A tryptophan on a strand is the most distinctive residue of this site on a 2'-5' RNA ligase family protein from Variovorax. The site also takes in a helix, neighbouring strand residues and loops. Nothing here has been tested at the bench, so all structures and binding effects are computed predictions.

Target: MTSLFFALHPDAAAAAQAAELAQRLRAAHGLASLATDPRRLHVTLHHLGAWPELPAGIAIGALQAAASLQGAAFEIRFDGVASFRSRARKHPLVLLGRAPMPALQGFRRDLGAALRLQGLAAEAGEFTPHMTLLRDERLLPEQSVDPIAWMARKFVLLQSLVGERRYVALGHWPLQG

Starting 63-residue minibinder: SRELRENIKLFNFITHAFENASDEEELEGAKIAIRLHIKYLKENSDSEVAKEMIETNEEELKR

Co-folded model of the target and the binder:
Amino acid sequence: MTSLFFALHPDAAAAAQAAELAQRLRAAHGLASLATDPRRLHVTLHHLGAWPELPAGIAIGALQAAASLQGAAFEIRFDGVASFRSRARKHPLVLLGRAPMPALQGFRRDLGAALRLQGLAAEAGEFTPHMTLLRDERLLPEQSVDPIAWMARKFVLLQSLVGERRYVALGHWPLQG
Amino acid sequence: SRELRENIKLFNFITHAFENASDEEELEGAKIAIRLHIKYLKENSDSEVAKEMIETNEEELKR
């Protein structure tokens, strides 16, 4: 089973801050689950699906959609953490922003439109930017944290493989600025 | 002809990424993208330009 998605990576400093925060939250709340490997930290823009084998047409359409976009760099700023209730046993504990991020929202919308022009499904509905720190059986209430922020200067197309603990980047594109 | 131009642009993008990969993870991703593009062209094009791109990519994957 494999999946394909567009994402933003935190920069090195933001990734380190997120990893440190995850460890503090684990200790403070007695969470048994391991924090996300910092190398896997990301903000998902569009999830394109999951399949036994990656369809060539979908992958090529995604690459072509990305190639059609030009965009400026923009700030990602997260200042809260909360659990997202899941049907699965473990719930994502995520960084999220409590103020709007309109440049990110606009870019995500433009990428979605480019994907649809390539004939790919791209959700046009509500987008809640977030970065998963860990998944745990316990739910934490929303709480404020010291801000973690970075400039998004590229976006990536990632493949996830079942049994692999890493993502493979099929392409990446700059955001200018 | 627009579709052909888009595939030529993609071919150039993917082969550039393959040729300039700086580590094993970048090389792995570029190889996967090349294989996907070969498969796509075989499934969706009979043009001589597509056949040339396929042949070039297959040789690149060998070295």

Each candidate carries mutations in the binder and is compared with the template, the best design so far.

Binder F13, in helix 1, rests against the target's W173. Is F13V predicted to improve or worsen binding?

Result: It worsens predicted binding. Valine makes no lasting contact, probably because it is too short to reach the tryptophan.

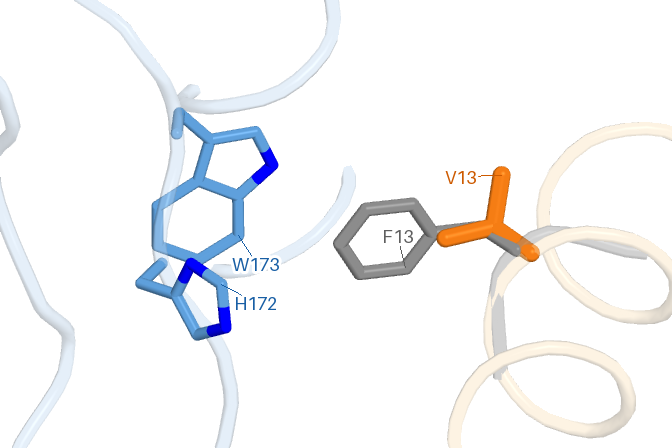
F13V beside target H172 and W173, with the old side chain gray, the new one orange and target residues blue. These views use one predicted model apiece and draw its polar contacts as dashes; the text counts only contacts that most of the models share.

Binder E25, in helix 2, has no stable partner on the target. What does E25D do to predicted affinity?

Result: It leaves it about unchanged. The shorter acid only grazes target R166, apparently too lightly to matter.

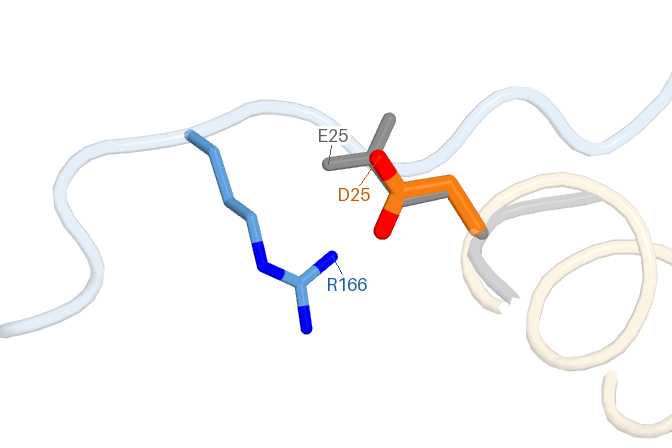
E25D with target R166.

Binder I32, in helix 2, lies against target L170. Is modelled binding tighter or looser after I32T?

Result: Looser. Threonine still meets L170, but binder E28 loses its salt bridge to target R166 and its contact with V168. The smaller, more polar side chain may change how the helix sits.

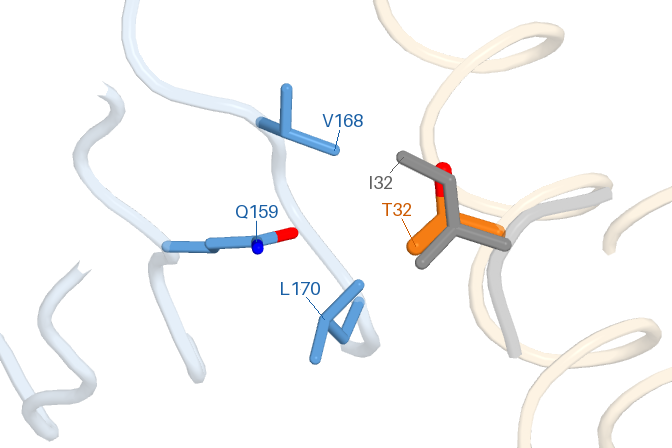
I32T with target Q159, V168 and L170.

In helix 2, binder H37 contacts target I60, and binder E43 brushes A56. Does H37L/E43Y at least match the template's predicted binding?

Result: No, it falls far short. L37 still meets I60, Y43 has no lasting contact, and binder N7 gains a hydrogen bond to target Q64. These contacts do not explain the drop, and neither mutation can be singled out.

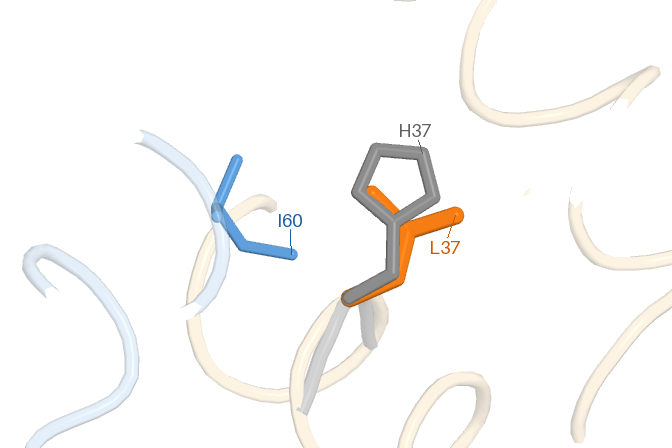
H37L with target I60.

In helix 2, binder K39 forms a salt bridge with target E53 and touches A56, while binder Y40 covers A56, G57 and I60. Is it true that K39N/Y40W would impair recognition in the model?

Result: True, and severely. N39 loses both contacts, and W40 keeps A56 and I60 but leaves G57. The lost charge pair, a poorer fit of the larger ring, or both could be responsible.

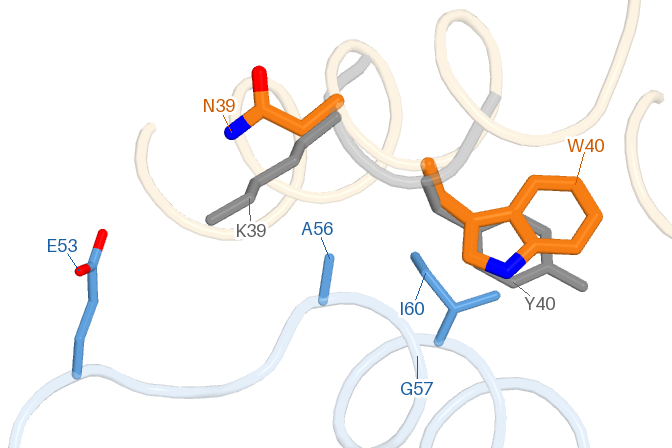
K39N/Y40W with target E53, A56, G57 and I60.

Binder N7, in helix 1, grazes target Q64, while H37 and Y40 both meet target I60. Should N7R/H37Y/Y40F improve or worsen predicted binding?

Result: It worsens it greatly. R7 has no stable contact, while Y37 and F40 keep their predecessors' partners. The contacts offer little explanation, though both rings change next to I60, where fit may be sensitive.

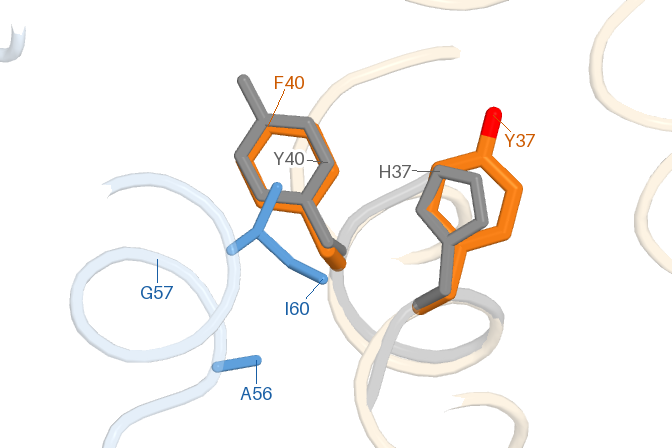
H37Y and Y40F with target A56, G57 and I60.

Binder A17 and E19, in helix 1, make no lasting target contact, and I32 lies against target L170. What does A17R/E19N/I32T do to computed affinity?

Result: It raises it, and this candidate becomes the template. R17 hydrogen-bonds to the backbone of target A169 and L170, N19 stays unengaged, and T32 keeps L170. Binder E25, E26 and L36 gain contacts with target R166, H172 (a hydrogen bond) and L170, respectively.

Since I32T alone was unfavorable, arginine donating hydrogen bonds to the strand is a plausible source of the gain, though it is not isolated.

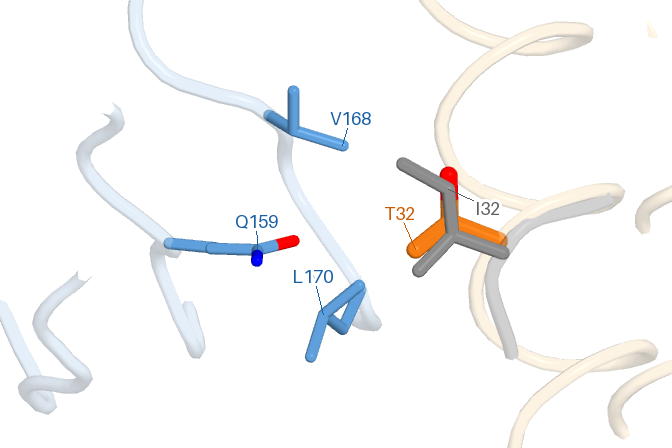
I32T with target Q159, V168 and L170.

Binder F13 meets target W173, R17 bonds to the target backbone, and S47 sits in a binder loop without a partner. Is predicted binding tighter or looser after F13Y/R17E/S47T?

Result: Looser. Y13 adds contact with target G171 and a hydrogen bond to the H172 backbone, while T47 stays unengaged. E17 bonds to H172 instead of the A169 and L170 backbone, binder E26 loses its bond to H172, and binder E28 loses its salt bridge to R166. These losses may outweigh what the tyrosine adds.

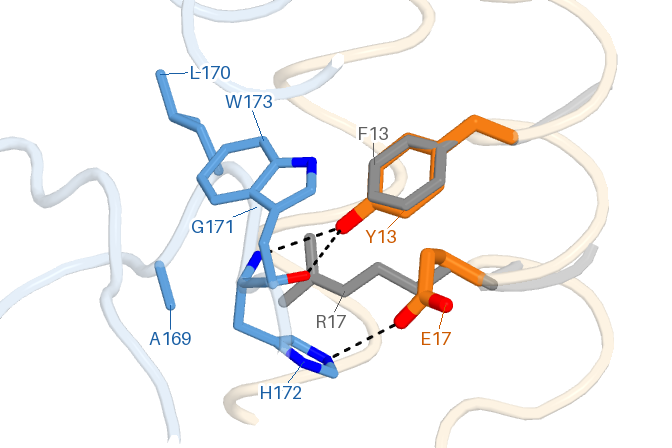
F13Y and R17E with target A169, L170, G171, H172 and W173.

Binder F13 still rests on target W173, and N57, in binder helix 3, has no stable contact. Is F13Y/N57Y expected to bind at least as well as the template?

Result: Yes, it is predicted to surpass it, and becomes the template. Y13 keeps W173 and again adds G171 and the H172 backbone bond, although binder E28 loses its salt bridge to R166. Tyrosine offers a ring plus a hydroxyl, which likely suits this strand, but Y57 could contribute indirectly despite having no partner.

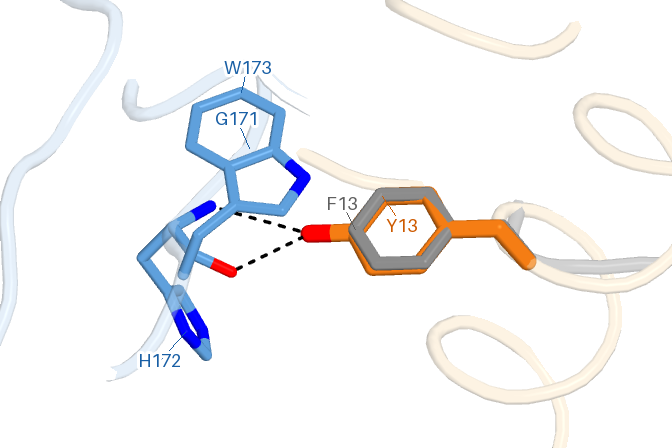
F13Y with target G171, H172 and W173.

Binder E25 now lies against target R166 and forms a salt bridge with it. Would E25D impair modelled recognition?

Result: No, predicted recognition stays steady. Aspartate packs less closely but keeps the salt bridge, so either acid seems to serve.

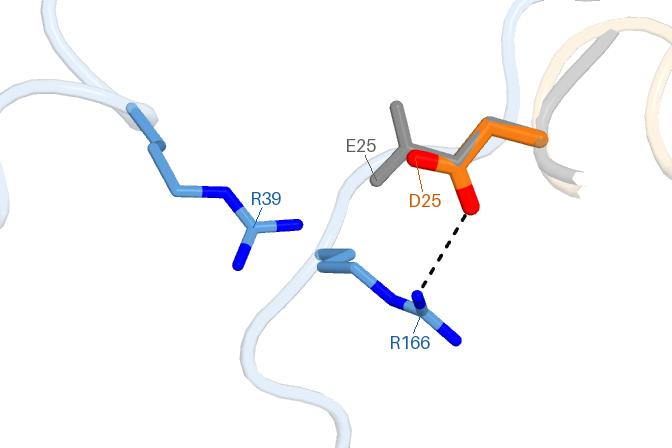
E25D with target R39 and R166.

Binder R17 bonds to the backbone of target A169 and L170, while its neighbour F18 has no lasting contact. Does R17E/F18L improve or worsen computed binding?

Result: It worsens it. E17 again switches to target H172, binder E26 loses its bond there, and L18 stays unengaged. Glutamate cannot donate hydrogen bonds to backbone carbonyls as arginine can. Both R17E candidates fare worse, which implicates that mutation, though it never appears alone.

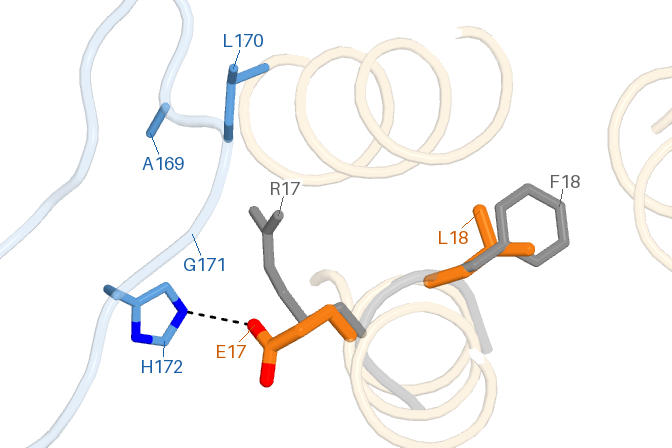
R17E/F18L with target A169, L170, G171 and H172.

Binder E25 pairs with target R166, K39 now touches only A56, and Y40 covers A56, G57 and I60. What does E25Q/K39Q/Y40L do to predicted affinity?

Result: It lowers it. Q25 merely grazes R166, Q39 keeps A56, and L40 loses G57. Binder L36 also comes away from target A59 and L170. A flat ring may fit over glycine better than leucine does, but the three effects cannot be separated.

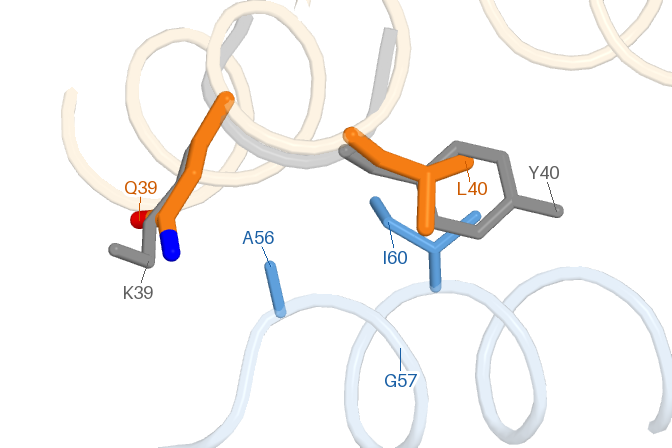
K39Q and Y40L with target A56, G57 and I60.

Binder E52, in helix 3, has no stable target partner. Is modelled binding tighter or looser after E52K?

Result: Tighter, and this candidate becomes the template. K52 has no partner either, so contacts do not explain the gain. Reversing a charge might favor the binder's fold or its long-range electrostatics.

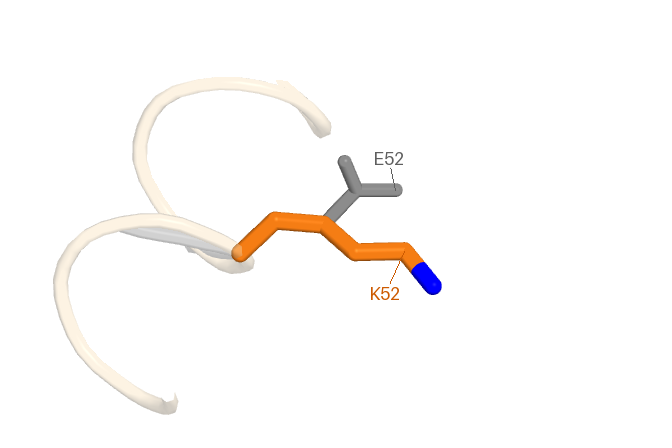
E52K, with no target residue near enough to be drawn.

Binder E6, in helix 1, brushes target Q64, and E26, in helix 2, hydrogen-bonds to H172. Does E6D/E26H at least equal the template in predicted binding?

Result: Yes, it roughly matches it, and the template stays. The D6 backbone bonds to Q64, which binder L10 also contacts, while H26 only skims H172. Gains and losses may cancel, or each may count for little.

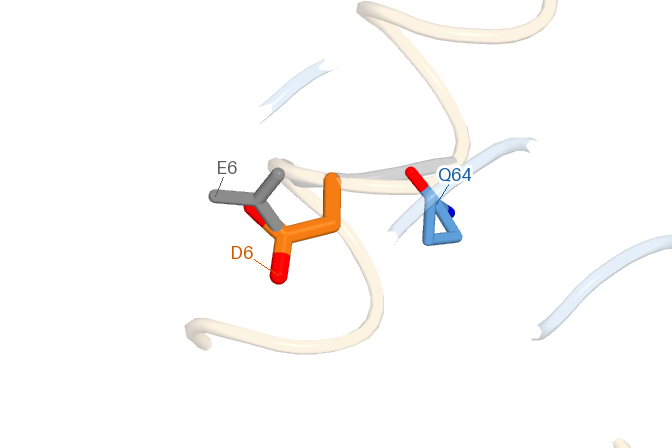
E6D with target Q64.

Binder H37 leans on target I60. Is it true that H37Q would impair computed recognition?

Result: Not true; predicted recognition holds steady. Glutamine keeps the I60 contact, and binder N7 gains a hydrogen bond to target Q64. A polar side chain of similar size apparently does the same job.

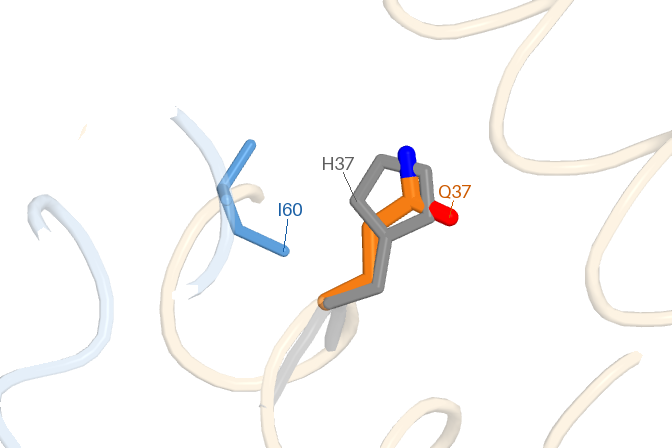
H37Q with target I60.

Binder E25 pairs with target R166, and L36, in helix 2, nestles against L54, A56, A59 and L170. Does E25Q/L36Y improve or worsen predicted binding?

Result: Neither; it looks neutral. Q25 touches R166 without a salt bridge, and Y36 trades L170 for a hydrogen bond to target Q159. That bond may offset the losses, or the salt bridge may be dispensable.

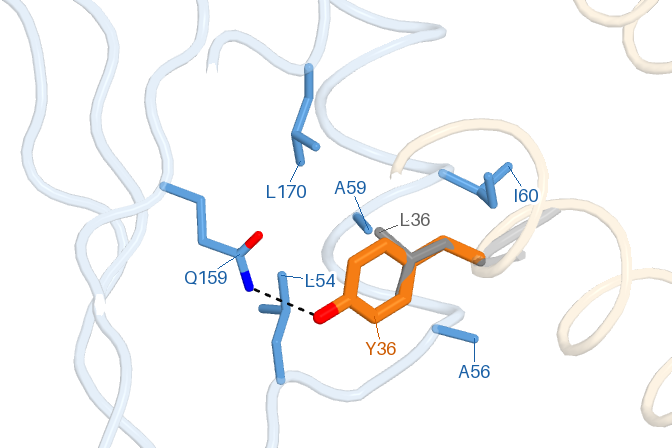
L36Y with target L54, A56, A59, I60, Q159 and L170.

The best design is the E52K candidate, carrying F13Y/A17R/E19N/I32T/E52K/N57Y. It is predicted to bind far better than the start, with a confidently modelled interface.

Final binder: SRELRENIKLFNYITHRFNNASDEEELEGAKTAIRLHIKYLKENSDSEVAKKMIETYEEELKR

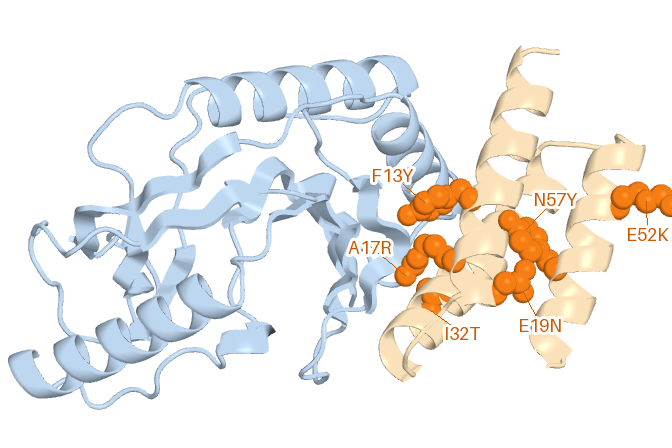
The final complex, with the target pale blue, the binder pale orange and side chains that differ from the start as orange spheres.

Along the target's strand, the predictions favor an aromatic residue at binder position 13 against W173, preferably tyrosine, and arginine at 17 for the A169 and L170 backbone. Binder T32 meets V168 and L170, though threonine there was unfavorable on its own.

Around the target's helix, the models favor nonpolar contact from binder L10 to I60 and L63, from L36 to L54, A56 and A59, and from Y40 to A56, G57 and I60. Binder position 37 accepts histidine or glutamine, 25 accepts either acid opposite target R166, and 36 tolerates tyrosine alongside Q25. Away from the interface, lysine is favored at binder position 52.

The predictions argue against valine at binder position 13 and, less directly, glutamate at 17. Replacing Y40, or putting leucine or tyrosine at 37, also calls for caution, although those mutations lost ground only in combinations.